# Nanobody substitutions against a ribonuclease P protein

The target is the ribonuclease P protein component from Chloroflexota.

Target sequence: MNRSFSLRSGSEFQRVWENGKSWSHPLLILRAYANGTEVSRFGFVAGKKVGKAVERNRAKRLLREAVRHRLKGIAPGWDIVFIARRDAEDAEFKAIDQAVENLLTRAHLFKFPIP

Starting nanobody, numbered sequentially rather than by an antibody scheme: QVQLVETGGGLVQPGGSLRLSCTASGFTFDIYYWRWVRQAPGKGLEWLSGIEDDDGITTYADSVKGRFTISRDNAKNTLYLQMNSLQPDDTAVYFCAALVLDDSGPDGPVKRKWYWGQGTQVTVSS

Folding the sequences together gives this model.
């Protein structure tokens, strides 16, 4: 994912953690904060119960790829963190990809409705 | 049941150091973010530092940047605050807090829930 679309600073993450809203899915949580700009940025986090570094990094990699597939369709102006839950540990990409779309839809974070 | 307990406070001289600890117990949900705040006598709460639980991304208030270091031991479920170069203005009750995302089901908003410790007193005086 292009670095211009990444949450990079602690202060950017802090606003999402302190003030964001969340939506849940069996595999993931989405947390979002309206950032007052024209650009959306993404962070990827894995819960402790996902596993060790290898399992957590795999889950985050799959999340990045799922977001990349639909990046142009995501509404601007949001700081968005995707959080992998325990069941994402051994989930296939297709399941992660569908969970990302589900969450973005329920959070109203697509520019245009998806049928 | 669910509990955060701060330890490590005390009396130090100006220029001294202390290390605060905050141990979490009884949590059945993942903690995603931790923070330290303090309350000086007669003042409101001041946010000092936060740490993201997964990648350890840290943030500091300007008033403590360079002197305080937040860290975490995931195996011990413990948050730390190393405080160096302490001055009388650092005298306060220090609280830790942990953010849990309370999971109410696969649909709908997840409620944010902060758990707080009871605080530990730090006094910086000659």
């Amino acid at each position: 994912m292009n670095r211009s679309f990444s949450l990079r600073s602690g202060s950017e993450f802090q606003r999402v953690w302190e003030n964001g809203k969340s939506w849940s899915h069996p595999l993931l949580i989405l947390r979002a904060y309206a950032n007052g700009t024209e650009v959306s940025r993404f962070g990827f986090v894995a819960g402790k119960k996902v596993g060790k570094a290898v399992e957590r990094n795999r889950a985050k990699r799959l999340l990045r790829e799922a977001v990349r597939h639909r990046l142009k369709g995501i509404a601007p102006g949001w700081d968005i963190v995707f959080i992998a839950r325990r069941d994402a540990e051994d989930a296939e990409f297709k399941a992660i990809d569908q969970a990302v779309e589900n969450l973005l839809t329920r959070a109203h974070l697509f520019k245009f409705p998806i049928p | 049941q669910v509990q955060l307990v701060e330890t490590g406070g005390g009396l130090v001289q100006p220029g001294g150091s202390l290390r605060l600890s905050c141990t979490a117990s009884g949590f059945t949900f993942d903690i995603y973010y931790w923070r330290w705040v303090r309350q000086a006598p007669g003042k409101g709460l001041e946010w000092l530092s936060g740490i993201e639980d997964d990648d350890g991304i840290t943030t500091y208030a300007d008033s403590v940047k360079g002197r305080f270091t937040i860290s975490r031991d995931n195996a011990k479920n413990t948050l730390y605050l190393q405080m160096n170069s302490l001055q009388p203005d650092d005298t306060a009750v220090y609280f830790c807090a942990a953010l849990v995302l309370d999971d109410s089901g696969p649909d709908g908003p997840v409620k944010r829930k902060w758990y707080w410790g009871q605080g530990t007193q730090v006094t910086v005086s000659s």

All structures and binding outcomes here are computational predictions, and none has been measured.

## 1. Arg35 to Leu

The starting nanobody is the first template, the best design so far against which a candidate is compared. Its Arg35, in CDR1, lies against target Glu18 and forms a salt bridge with it. Changing Arg35 to Leu is predicted to be severely damaging, so the template stays. No reliable bound structure emerges, but a likely cause is that leucine cannot pair with the glutamate's charge.

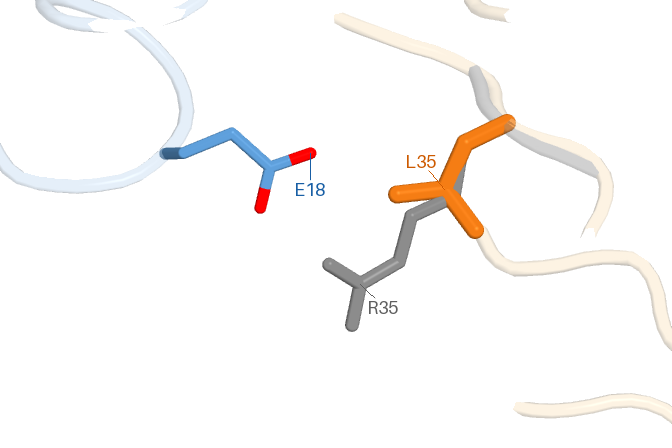
Arg35 to Leu beside target Glu18, overlaid on the template's pose, with the old side chain gray, the new one orange and the target residue blue. Throughout, dashed lines are the polar contacts of just the one model drawn; the description keeps to bonds found in a majority of the models.

## 2. Glu52 to Ile

Glu52, in the binder's CDR2, rests against target Trp17 and Val45. Isoleucine here is predicted to be damaging and is not kept. The candidate's placement is uncertain. Although these neighbors are largely nonpolar, the site may need glutamate's flexibility or its polar tip.

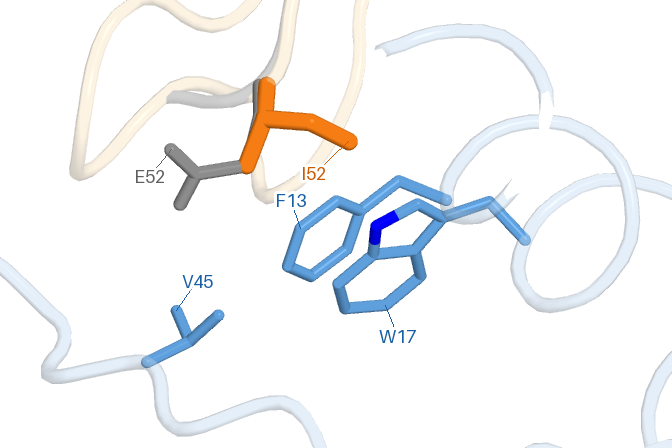
Glu52 to Ile among target Phe13, Trp17 and Val45.

## 3. Arg35 to Asn

This candidate puts a small polar amide in place of binder Arg35, the partner of target Glu18. The predicted effect is again very damaging, and arginine stays. The complex cannot be modelled with confidence, though the result suggests that polarity is not enough without arginine's reach or charge.

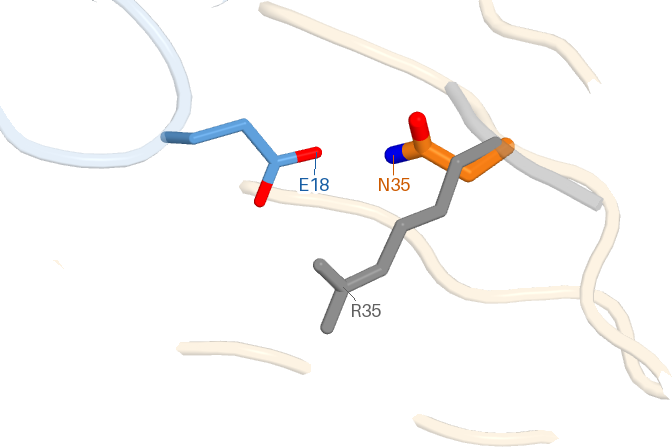
Arg35 to Asn near target Glu18, overlaid on the template's pose.

## 4. Tyr33 to Asp

The binder's Tyr33, in CDR1, sits against target Trp17 and Glu18. Replacing it with aspartate is predicted to be highly damaging, leaving the template unchanged. There is no dependable structure to inspect. Plausibly the substitution both removes aromatic packing and puts a negative charge beside the target's glutamate.

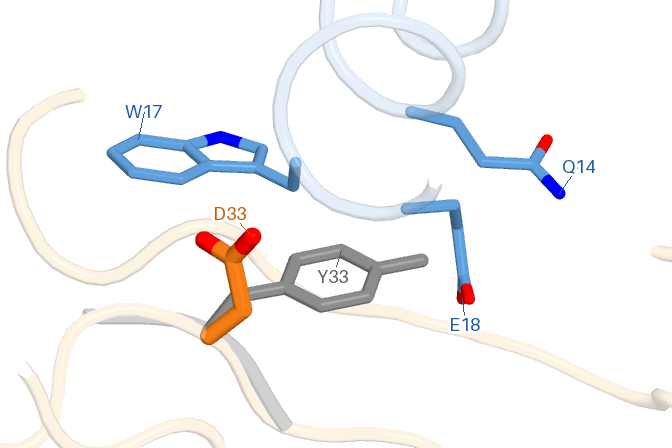
Tyr33 to Asp on the template's pose, with target Gln14, Trp17 and Glu18.

## 5. Leu101 to Asn

In CDR3, binder Leu101 makes a nonpolar contact with target Ile29. Asparagine is predicted to be strongly damaging, so leucine remains. The new contacts are uncertain, but the side chains are fairly close in size, which points to lost hydrophobic character as the cause.

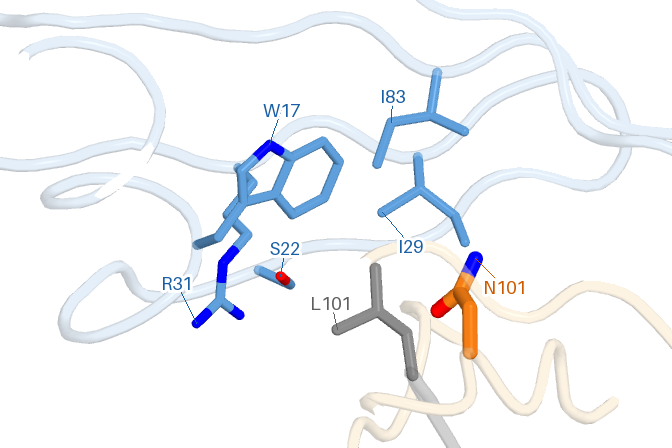
Leu101 to Asn on the template's pose, with target Trp17, Ser22, Ile29, Arg31 and Ile83.

## 6. Arg35 to Phe

Here an aromatic ring replaces the binder arginine that pairs with target Glu18. The substitution is predicted to be severely damaging and is dropped. No convincing binding arrangement results, and bulk apparently cannot stand in for the salt bridge.

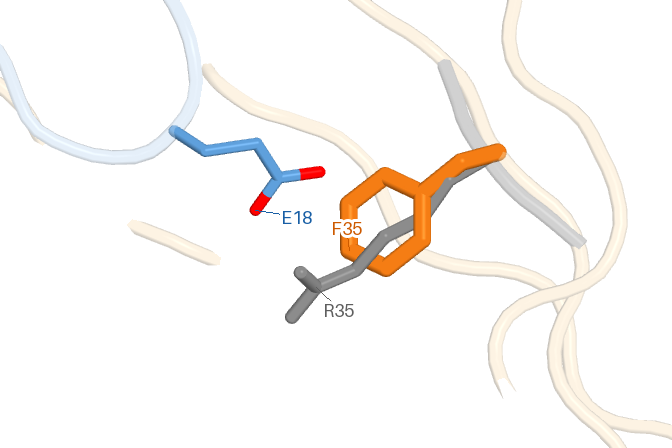
Arg35 to Phe beside target Glu18, superimposed on the template's pose.

## 7. Leu101 to Phe

Binder Leu101, which touches target Ile29, becomes a larger hydrophobic residue. Phenylalanine is predicted to be tolerated, with no clear gain, so the template keeps leucine. The ring reaches target Trp17, Ser22, Arg31 and Ile83 as well as Ile29. Touching more of the target does not automatically help, perhaps because a tighter fit offsets the added packing.

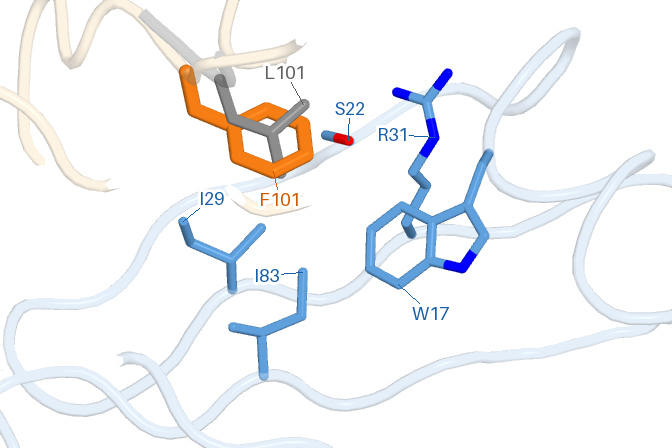
Leu101 to Phe among target Trp17, Ser22, Ile29, Arg31 and Ile83.

## 8. Arg35 to Tyr

This substitution offers target Glu18 a ring with a hydroxyl in place of binder Arg35 and its salt bridge. It is predicted to be very damaging and is not carried forward. The candidate has no trustworthy placement, but a neutral hydrogen bond donor seems a poor replacement for a positive charge.

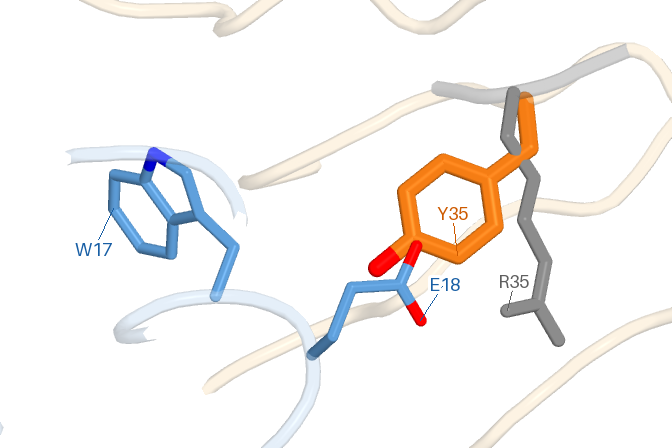
Arg35 to Tyr on the template's pose, with target Trp17 and Glu18.

## 9. Ile57 to Thr

Ile57, in the binder's CDR2, leans on target Phe13. The prediction for threonine is damaging, and the template holds. The bound geometry is unresolved, though a smaller, more polar side chain would probably cover the phenyl ring less well.

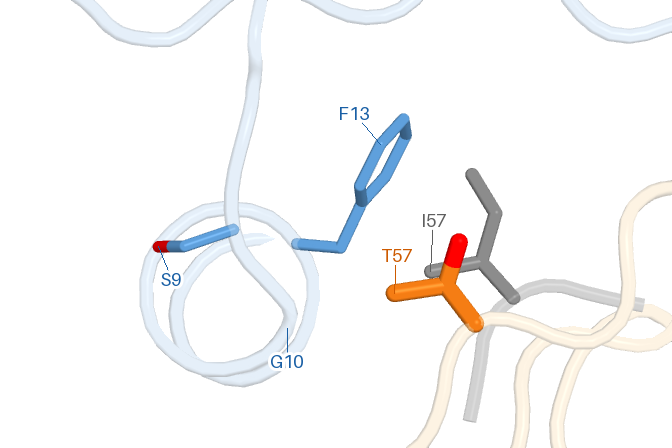
Ile57 to Thr near target Ser9, Gly10 and Phe13.

## 10. Asp55 to Gly

Binder Asp55, also in CDR2, forms a salt bridge with target Lys60. Removing its side chain is predicted to be damaging, so aspartate stays. No firm structure is available. Glycine cannot make the charge pair and may also loosen the loop, and either effect could contribute.

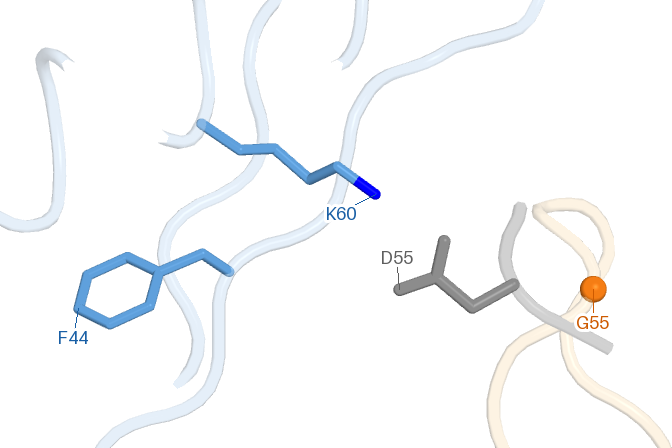
Asp55 to Gly on the template's pose, with target Phe44 and Lys60.

## 11. Arg112 to Asn

Arg112, in the binder's CDR3, hydrogen bonds to the backbone of target Glu18 and lies near the similarly charged target Arg31. Asparagine is predicted to be strongly advantageous, and this candidate becomes the template.

Asn112 hydrogen bonds to target Arg31, so the likely explanation is that a repulsion has become a favorable contact. The gain comes even though binder Asp30 loses its contact with target Gly47 and its hydrogen bond to the backbone of target Lys48.

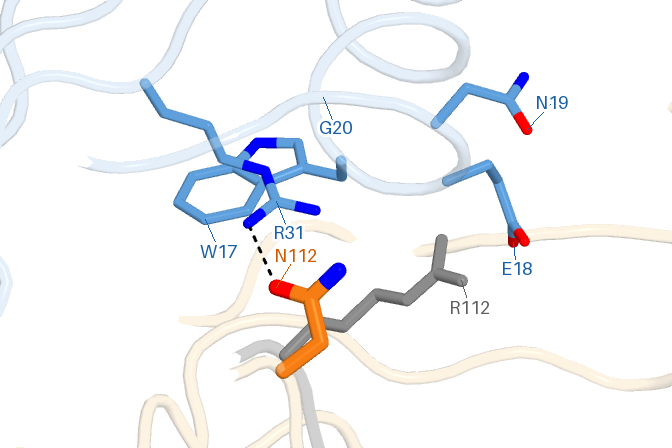
Arg112 to Asn with target Trp17, Glu18, Asn19, Gly20 and Arg31.

## 12. Ile57 to Arg

On the template carrying Asn112, arginine replaces binder Ile57, the neighbor of target Phe13. This is predicted to be advantageous, and Arg57 joins the template.

Arg57 lies against target Gly10 as well as Phe13 and forms no salt bridge, so its long side chain may be supplying packing that threonine cannot. Nearby, binder Glu52 gains contact with target Phe13 and a hydrogen bond to target Trp17, while binder Thr59 bonds to the backbone of target Ser11. These shifts may share in the benefit. In exchange, binder Asp54 loses its contacts with target Val45 and Lys60, and binder Pro106 parts from target Pro26.

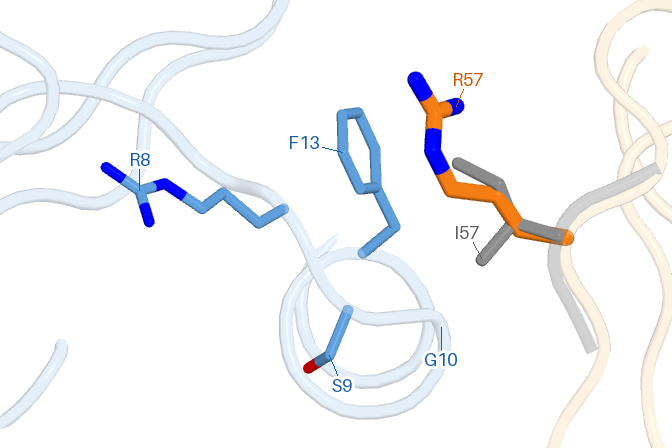
Ile57 to Arg beside target Arg8, Ser9, Gly10 and Phe13.

## 13. Leu101 to Trp

Binder Leu101 still rests on target Ile29, and this candidate exchanges it for tryptophan. The result is predicted to be severely damaging, so leucine is retained.

Trp101 touches the same target residues as phenylalanine does. Elsewhere, binder Thr59 loses its hydrogen bonds to the backbone of target Gly10 and Ser11, while binder Asp54 gains contacts with target Val45, Ala46 and Lys60. These changes over in CDR2 suggest that the indole is too large to fit without shifting the nanobody.

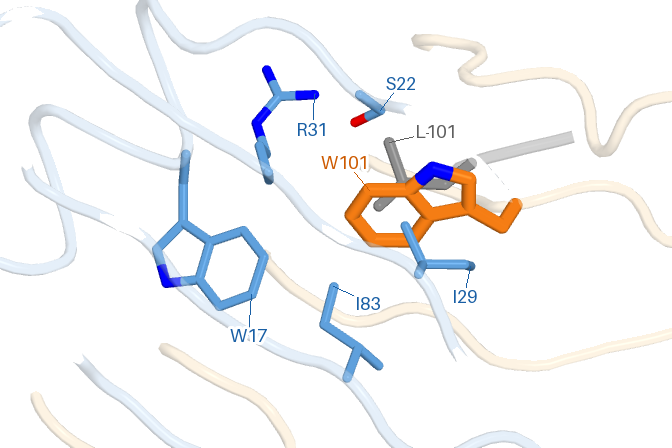
Leu101 to Trp among target Trp17, Ser22, Ile29, Arg31 and Ile83.

## 14. Asp107 to Tyr

Binder Asp107, in CDR3, forms a salt bridge with target Arg106 in the starting design but only grazes it in the current template. Tyrosine is predicted to be advantageous and is carried forward.

Tyr107 settles against target His25, Pro26 and Arg106, and its backbone hydrogen bonds to target Ser24. A broad ring probably serves this surface better than a marginal charge pair. Binder Pro106 returns to target Pro26 but loses its backbone hydrogen bond to target Arg106. Binder Asp30 trades contact with target Lys49 for a bond to the backbone of target Lys48, and binder Asn112 loses a bond to the backbone of target Gly20.

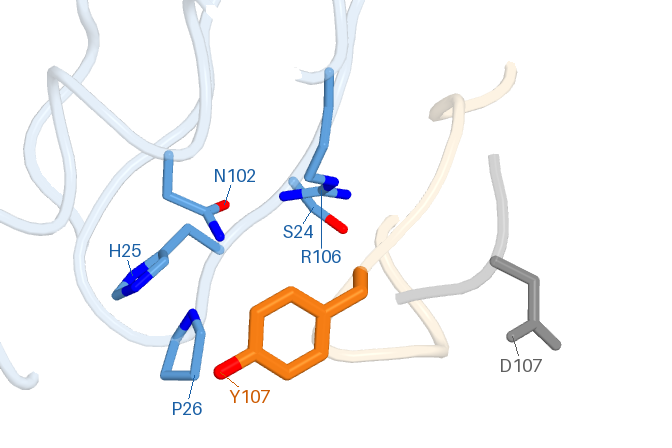
Asp107 to Tyr, with the previous binder overlaid on the new pose, near target Ser24, His25, Pro26, Asn102 and Arg106.

## 15. Val100 to Thr

Val100, in the binder's CDR3, has no persistent contact with the target. Threonine is predicted to be tolerated, performing about the same, and the template keeps valine. Thr100 does not engage the target steadily either, which probably explains the neutral result. Contacts appear elsewhere, including a hydrogen bond from binder Arg57 to the backbone of target Arg8, without a clear benefit.

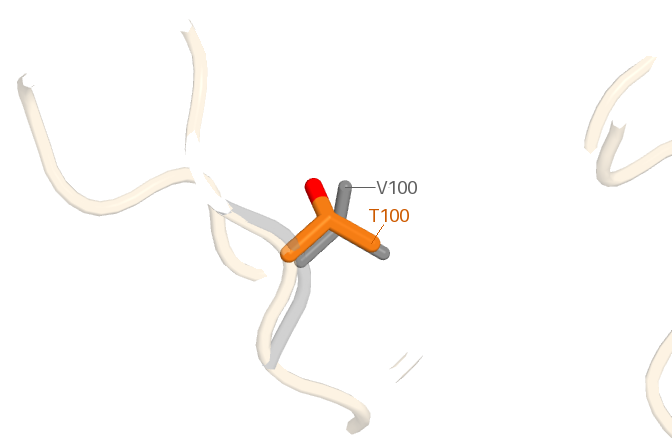
Val100 to Thr, with no target residue near enough to draw.

## 16. Arg35 to Tyr

Tyrosine again replaces binder Arg35 and its salt bridge to target Glu18, now on the template carrying Arg57, Tyr107 and Asn112. It is predicted to be highly damaging here too, and arginine stays.

This time the contacts can be read: Tyr35 touches target Glu18 and hydrogen bonds to it. Among other shifts, binder Tyr33 stops packing against that glutamate and binder Trp47 loses its hydrogen bond to it. Together with the leucine, asparagine and phenylalanine results, this suggests that the position needs a long, positively charged side chain.

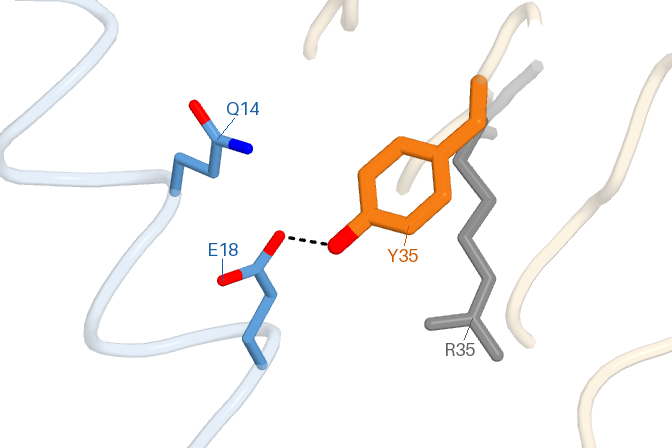
Arg35 to Tyr beside target Gln14 and Glu18.

## What the predictions favor

The best design combines Ile57 to Arg, Asp107 to Tyr and Arg112 to Asn. Together they are predicted to be strongly advantageous over the start, and the interface is modelled with confidence.

Final sequence: QVQLVETGGGLVQPGGSLRLSCTASGFTFDIYYWRWVRQAPGKGLEWLSGIEDDDGRTTYADSVKGRFTISRDNAKNTLYLQMNSLQPDDTAVYFCAALVLDDSGPYGPVKNKWYWGQGTQVTVSS

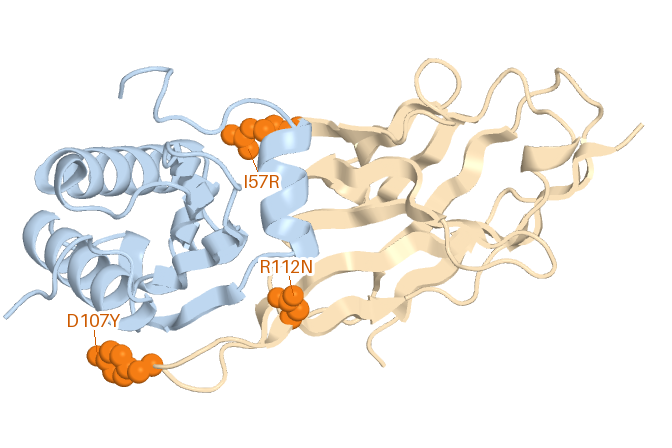
The final complex, with the target pale blue, the binder pale orange and its substituted side chains Arg57, Tyr107 and Asn112 as orange spheres.

The predictions favor a binder that surrounds target Trp17 and Glu18. Binder Tyr32, Tyr33, Glu52 and Leu99 cover the tryptophan, while Arg35 pairs with the glutamate, supported by Tyr33, Trp47 and Trp114. Binder position 101 needs a moderately sized hydrophobic residue, leucine or phenylalanine, against target Ile29.

Around this center, the preference is for a long side chain at binder position 57 across target Gly10 and Phe13, tyrosine at 107 against target His25, Pro26 and Arg106, and a neutral hydrogen bonding residue at 112 beside target Arg31. Binder Asp53, Asp54, Asp55 and Asp103 meet target Lys48, Arg56, Lys60 and Arg85, respectively, although only Asp55 is tested by substitution. The CDR3 backbone also bonds along the target strand from Ser22 to His25.

The predictions argue against removing the charge at binder position 35, placing aspartate at 33, isoleucine at 52 or arginine at 112, trimming 55 or 57, and making 101 either polar or as large as tryptophan.